# Substitutions in a nanobody directed at LppV

The target was the lipoprotein LppV from Mycobacteriaceae.

Target sequence: MTTTRALAALLATAALVIAGCNGGGGADGASGAGQDKPESPITNEDVPAMDIADLPDIEATRAQMIDLIERVRGEVSRLVPASAPWEWRREESRAGCERNGRQGVALYFAKLTSPHSFTDQEWNLALPAVQRLAAEAGLTSDTAMQNSAGAHDVRFTSDDGRELMFGSIEASLITGTIACRLSPGDKTP

Starting nanobody: QVQLQESGGGLVQPGGSLRLSCAASGFFFYGYDMRWYRQAPGEEREFVAFINENGIIINYADSVKGRFTISRDNGKNTLYLQMNSLKPEDTAVYFCVAQDDLYTLSWGQGTQVTVSS

Structure prediction before any mutation:
Amino acid sequence: MTTTRALAALLATAALVIAGCNGGGGADGASGAGQDKPESPITNEDVPAMDIADLPDIEATRAQMIDLIERVRGEVSRLVPASAPWEWRREESRAGCERNGRQGVALYFAKLTSPHSFTDQEWNLALPAVQRLAAEAGLTSDTAMQNSAGAHDVRFTSDDGRELMFGSIEASLITGTIACRLSPGDKTP
Amino acid sequence: QVQLQESGGGLVQPGGSLRLSCAASGFFFYGYDMRWYRQAPGEEREFVAFINENGIIINYADSVKGRFTISRDNGKNTLYLQMNSLKPEDTAVYFCVAQDDLYTLSWGQGTQVTVSS
């Protein structure tokens, strides 16, 4: 199976489903009136909810998230063997940020992709396992970004600014972000 | 299937501002590099701005640098173009464009921006 097909499958998905959120009242921002979802942690000024000086630094948090992503890949591959193998695509990226008067770093993970499009049965089997792994890692809030037959895309987030994304449309994707954290040894106020 | 819907165009006087939005669905928006293009009547489509999938790498056409700002909100599947200090030569149909790793471009239907007295 070529990695080219995984990328092509990412292109070919046609599902407009804002999963079962009742986005009542989120009328502003992008002029959208009915589909109010939490912002990505990286753009949300209220996240992390605590002083970043009290959180693990970006490298420690990166290690935690890589472990989570690899555990998700492993368990999803076990439950849905047709999804293996998964391949990292694109590059991990970092951006400067400021929080609580402190300079920090935000991080976007590379994309872990599979060319396999999950059936709804496969999705219903895999999703609870991913939810459990995310919750064990402290990502206890979830939002379905897309949820219709053959098109599923879910975010798991924590108040400390970690985010895991898991989805299947024409292909499947595991990735995540880390909102602003300090660099190791960077303690400037 | 990639769906892109632009909004926010309209008629504005020189020196004015507009904010364009592009609502995206049917794909993993946060995995795509995004662009704005524009096309004036009788002319070729012209690059305006680029933003990579996570919003860290941003490029502008020289004609709009310092006046236009591209941004995205991956949690809302929305691309934006803030246009300030508008000039008559900015009059065009503006297109939201998604690019995948295979160089496939997906185009919105466009929104008209008209800058005139």

The site lay across several strands and their loops. It offered a hydrophobic patch (M165, L173) beside acidic D153, and a basic pair (R90, K111). Numbering is sequential along each chain and follows no antibody scheme.

All structures and outcomes here were computed, and none was measured. Each design was made from, and compared with, the best one so far, called the template.

## Design 1: Y32E, N54G, D100E

Binder Y32 in CDR1 grazed target L10, N54 in CDR2 packed against target Y108 with a backbone hydrogen bond, and D100 in CDR3 had no lasting contact. Together, the substitutions greatly weakened predicted affinity. No reliable pose emerged, and the loss could not be assigned to any one change.

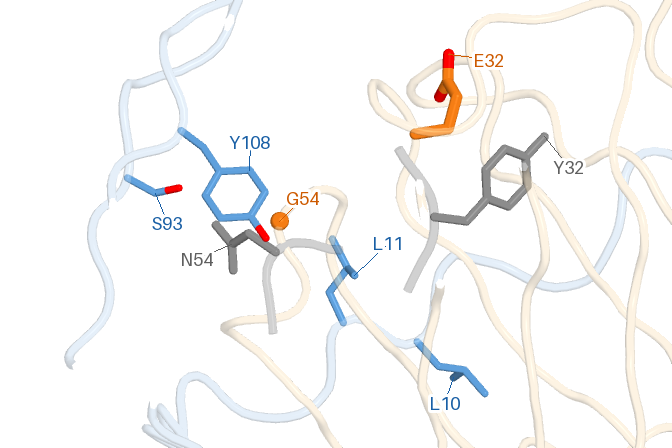
N54G and Y32E with target L10, L11, S93 and Y108, showing old side chains in gray, new ones in orange and target residues in blue. Throughout, dashed lines are the polar contacts of just the one model drawn; the text counts only contacts that most of the models share.

## Design 2: E53Y

Binder E53 in CDR2 formed salt bridges with target R90 and K111. For binding, E53Y was predicted to be detrimental. The nanobody's placement became uncertain. In this template, a neutral ring may have offered too little in exchange for two charge pairs.

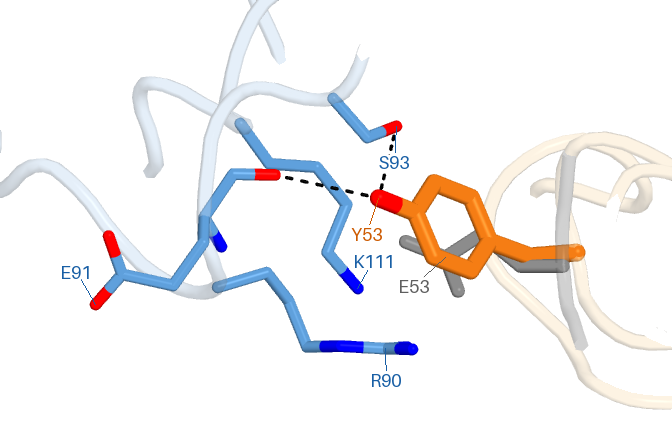
E53Y with target R90, E91, S93 and K111.

## Design 3: G26L

Binder G26 in CDR1 only brushed target Q146. With leucine there, computed affinity fell below the template's. There was no dependable pose to inspect, but a branched hydrophobic group may have suited this polar neighbor poorly.

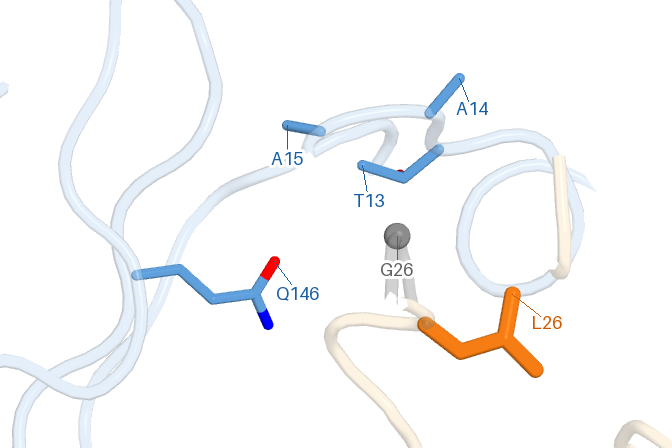
G26L laid onto the template's pose, with target T13, A14, A15 and Q146.

## Design 4: Y30R

Binder Y30 in CDR1 hydrogen-bonded to target D153 and lay against M165, L173 and T175. Arginine sharply weakened predicted affinity. No trustworthy pose was found. Although arginine could in principle pair with aspartate, it was probably a poor cover for the adjoining hydrophobic surface.

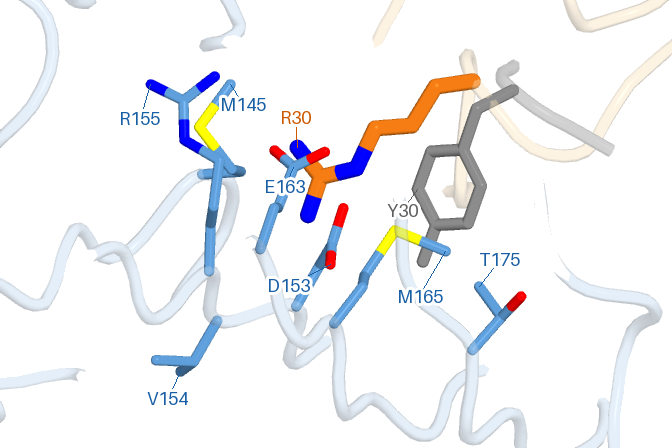
Y30R with target M145, D153, R155, M165 and T175.

## Design 5: G26N, F28I, L102V

Binder G26 skimmed target Q146, while F28, also in CDR1, rested on target D153, G167, S168, I169, A171 and L173. Binder L102 in CDR3 had no regular partner. The combination was beneficial for predicted binding and became the template.

In a shifted pose, N26 made a backbone hydrogen bond with target Q146. I28 made another with target E170 and fitted against G167, I169, S172 and L173, whereas V102 hardly reached target R5. Binder Y32 gained a hydrogen bond to target E170, although Y30 lost its bond to target D153 and E53 its bridge to target K111. The smaller residue at 28 may have let CDR1 settle toward E170, but no substitution was tested alone.

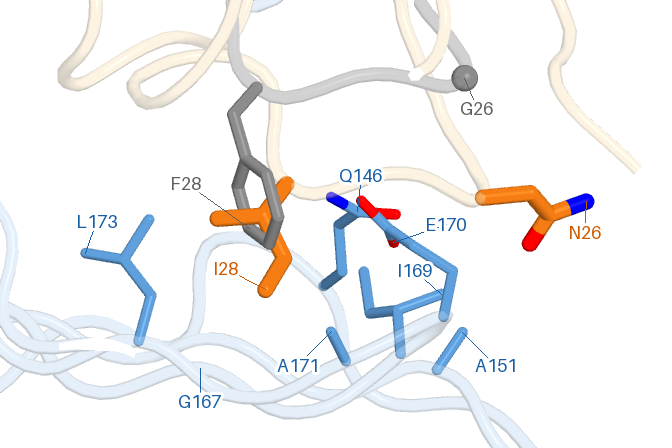
F28I and G26N with target Q146, G167, I169, E170 and L173.

## Design 6: Y30W, E53Y

Binder Y30 now covered target M145, D153, M165, L173 and T175, and E53 bridged only to target R90. Modelled affinity improved over the template, and both substitutions were carried forward.

The pose shifted again. W30 kept those contacts, added target F166 and hydrogen-bonded to D153, while Y53 lay against target R90 and K111. Binder G31 moved its backbone hydrogen bond from R90 to K111, and binder D101 gained a salt bridge to K111. An indole plausibly suited the patch by combining a broad face with a hydrogen-bond donor. E53Y had been unfavorable alone, so either its effect depended on context or W30 outweighed its cost.

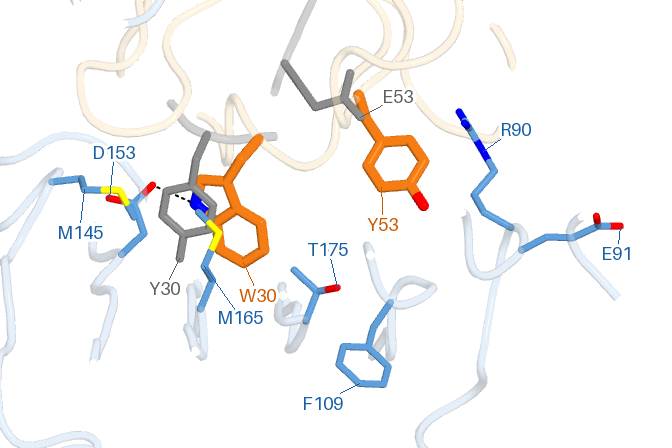
Y30W and E53Y with target R90, M145, D153, M165 and T175.

## Design 7: I28F, W30Y, Y53E

These substitutions restored three starting residues. Binder I28 had lain along the target loop around E170, W30 on the hydrophobic patch and Y53 on the basic pair. The reversions greatly weakened expected affinity.

E53 regained both salt bridges, but F28 lacked the backbone bond to target E170, Y30 did not reach target M145 or F166, and binder Y32 left E170. Charge pairing apparently could not make up for a poorer CDR1 fit.

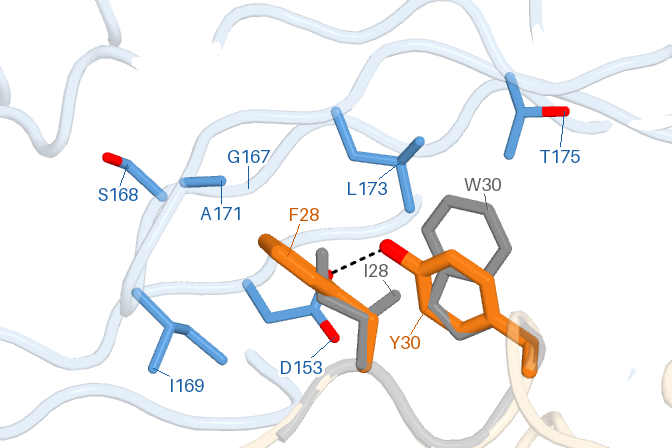
I28F and W30Y, with the old binder laid onto the new pose beside target D153, I169, L173 and T175.

## Design 8: I28F, I56L, Y103G

Binder I28 had its backbone bond to target E170, I56 in CDR2 touched target S93 and Y108, and Y103 in CDR3 had no persistent contact. For predicted binding, the set was strongly detrimental.

L56 met target A95 and Y108, and G103 found no partner. As in the previous design, phenylalanine at 28 coincided with the loss of both hydrogen bonds to E170, suggesting that the ring displaced CDR1.

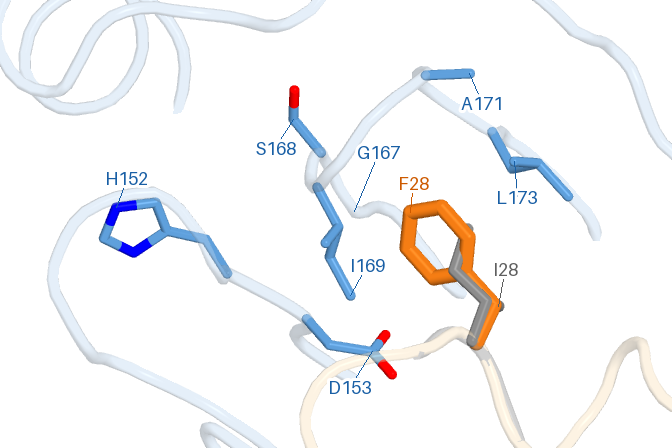
I28F, with the old binder laid onto the new pose beside target D153, G167, I169 and L173.

## Design 9: N26A, D33N, I58P

Binder N26 had a backbone bond to target Q146, D33 in CDR1 formed a salt bridge with target R90, and I58 in CDR2 made no stable contact. Computed affinity dropped far below the template's. The pose was unresolved. Removing the charge at 33 or distorting the backbone with proline could each have contributed.

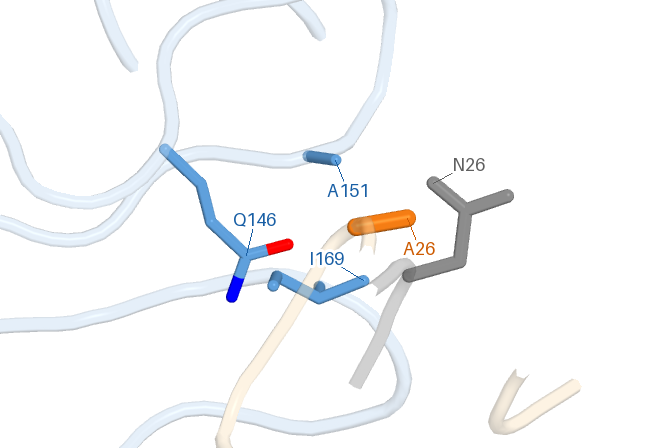
N26A laid onto the template's pose, with target Q146, A151 and I169.

## Design 10: G31L, I56L

Binder G31 in CDR1 made a backbone hydrogen bond to target K111, and I56 rested on target S93 and Y108. The two leucines severely weakened predicted affinity. No credible pose resulted. Added bulk at 31 was a possible cause, though this design could not separate the two changes.

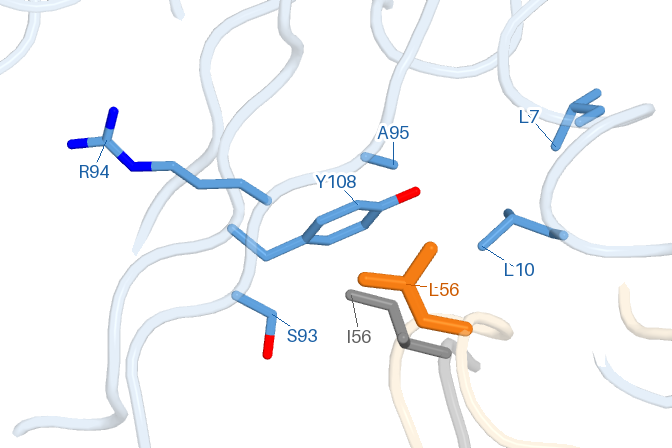
I56L with target S93, R94, A95 and Y108.

## Design 11: F27S

Binder F27 in CDR1 engaged target Q146 through a backbone hydrogen bond. For binding, serine was predicted to be highly detrimental. The complex could not be modelled with confidence. The contacts did not explain this, since serine can form the same backbone bond, but the ring may have supported the loop's shape.

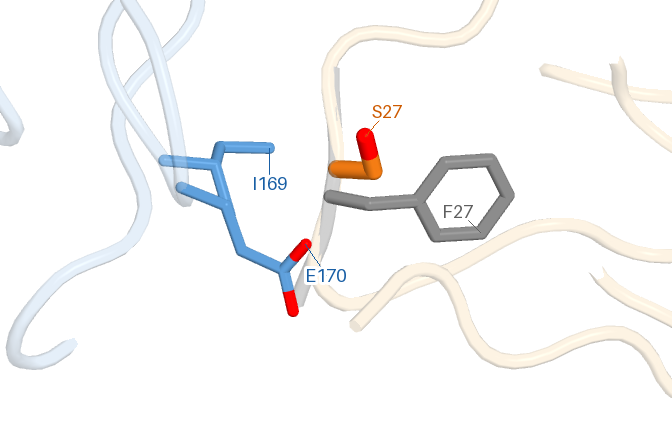
F27S with target I169 and E170.

## Design 12: Y103G

Binder Y103 in CDR3 had no sustained contact with the target. With glycine there, predicted affinity improved, and this design became the template.

G103 also lacked a partner, but the pose shifted and binder framework residue N74 came against target P41. The benefit was presumably indirect. In design 8, the accompanying substitutions had probably masked it.

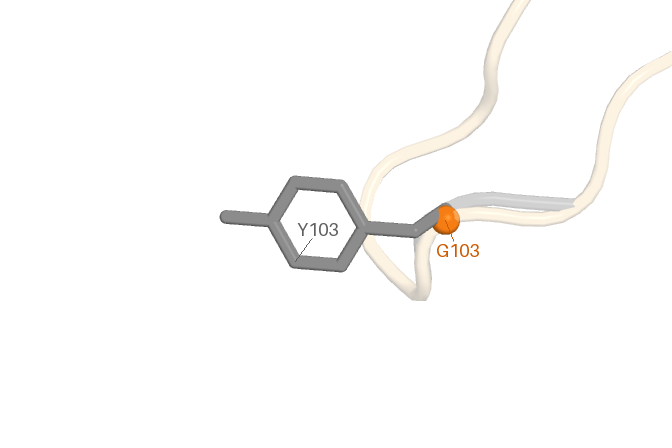
Y103G, with the old binder laid onto the new pose and no target residue near enough to draw.

## Design 13: N26G, G31L, I56L

Binder N26 and G31 had backbone bonds to target Q146 and K111, respectively, and I56 touched target Y108. The three substitutions greatly reduced modelled affinity.

G26 kept its bond, and L56 met target A95 and Y108. L31 pressed on target K111 and L173, its backbone bond moving to R90. Despite new contacts elsewhere, binder I28 lost target G167 and S168, and W30 lost its hydrogen bond to target D153. Leucine at 31 may have levered its neighbors out of place.

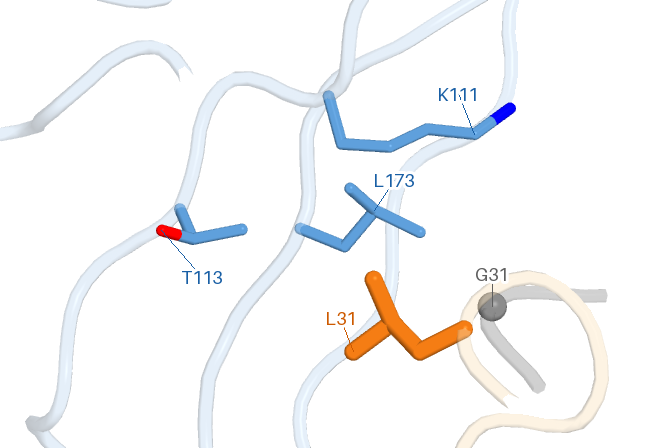
G31L with target K111, T113 and L173.

## Design 14: G31L

Here binder G31, with its backbone bond to target K111, was changed alone. The substitution was very detrimental to computed binding. L31 kept the bond and touched target T113 and A171, but the nanobody adopted a different pose. The template's arrangement probably depended on glycine's small size or backbone freedom.

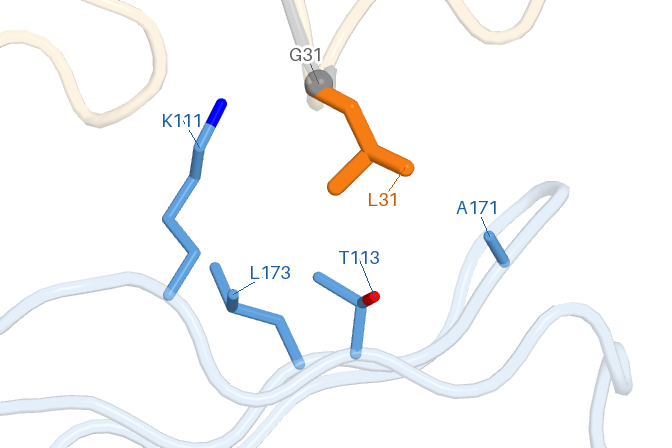
G31L, with the old binder laid onto the new pose beside target K111, T113, A171 and L173.

## Design 15: N26G, G31L, Y32R

Binder N26 and G31 bonded to target Q146 and K111, while Y32 lay against target E170 and hydrogen-bonded to it. Expected affinity was far lower than the template's.

In a different pose, G26 retained its bond, L31 contacted target R90, K111 and L173, and R32 formed a salt bridge with E170. That charge pair seemingly could not offset the cost of leucine at 31.

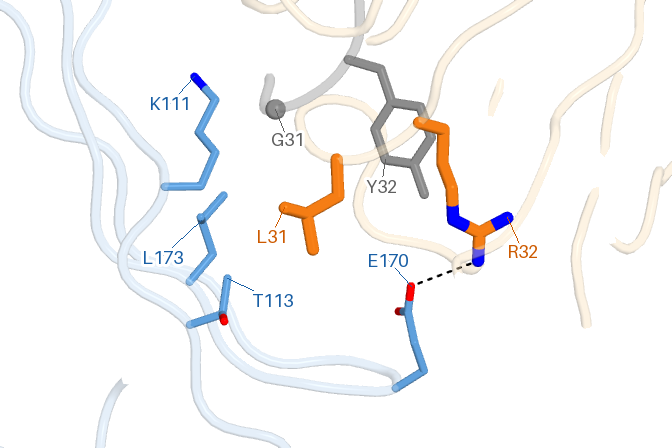
G31L and Y32R with target K111, T113, E170 and L173.

## Design 16: N26G, G31L

This pair replaced the binder residues bonded to target Q146 and K111 through the backbone. It weakened predicted affinity, though less than G31L alone had. The pose changed, with L31 still bonded to K111 and G26 disengaged. The contacts did not account for the milder loss.

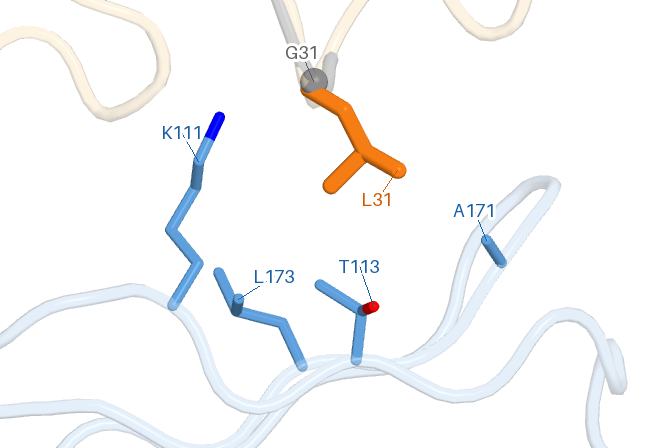
G31L, with the old binder superposed on the new pose near target K111, T113, A171 and L173.

## Design 17: G31L, Y32R

Binder G31 and Y32 engaged target K111 and E170, respectively. For predicted binding, replacing both was strongly detrimental. No convincing pose formed, again consistent with CDR1 tolerating leucine poorly at 31.

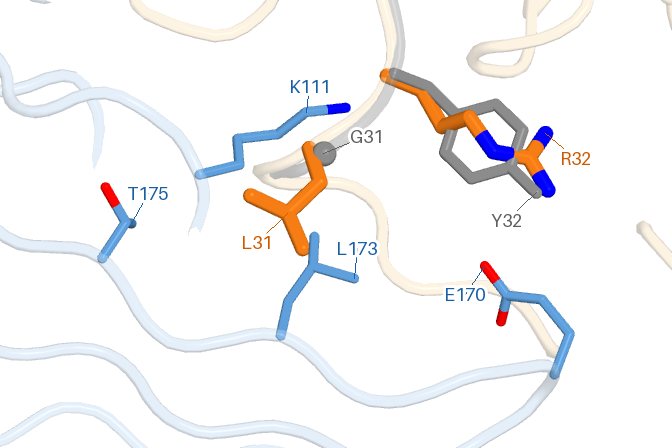
G31L and Y32R laid onto the template's pose, with target K111, E170, L173 and T175.

## The resulting nanobody

The best was design 12, carrying G26N, F28I, Y30W, E53Y, L102V and Y103G. Its predicted binding was far better than the starting nanobody's, and its interface was modelled with confidence.

Final sequence: QVQLQESGGGLVQPGGSLRLSCAASNFIFWGYDMRWYRQAPGEEREFVAFINYNGIIINYADSVKGRFTISRDNGKNTLYLQMNSLKPEDTAVYFCVAQDDVGTLSWGQGTQVTVSS

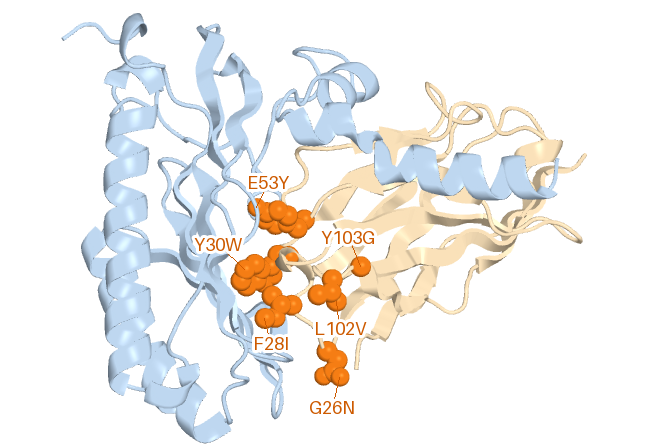
The whole final complex, with the target pale blue, the binder pale orange and side chains that differ from the start as orange spheres.

## What the predictions favored

CDR1 carried most of the interface. The predictions favored a compact aliphatic residue at binder position 28 beside the target's E170 loop, and a broad aromatic donor at 30 spanning the hydrophobic patch and target D153, although both preferences came from combined substitutions. Single substitutions supported keeping binder F27 and G31. Tyrosine at 32 supplied a further hydrogen bond to E170.

Around this core, the favored binder met target R90 and K111 with acidic D33 and D101 and aromatic Y53, covered target Y108 with N54 and I56, and had glycine at 103, away from the contact surface.

The predictions argued against arginine at binder position 30, serine at 27, leucine at 26 or 31 and, less directly, phenylalanine at 28. New contacts, even salt bridges, did not compensate for disturbing the fit of CDR1.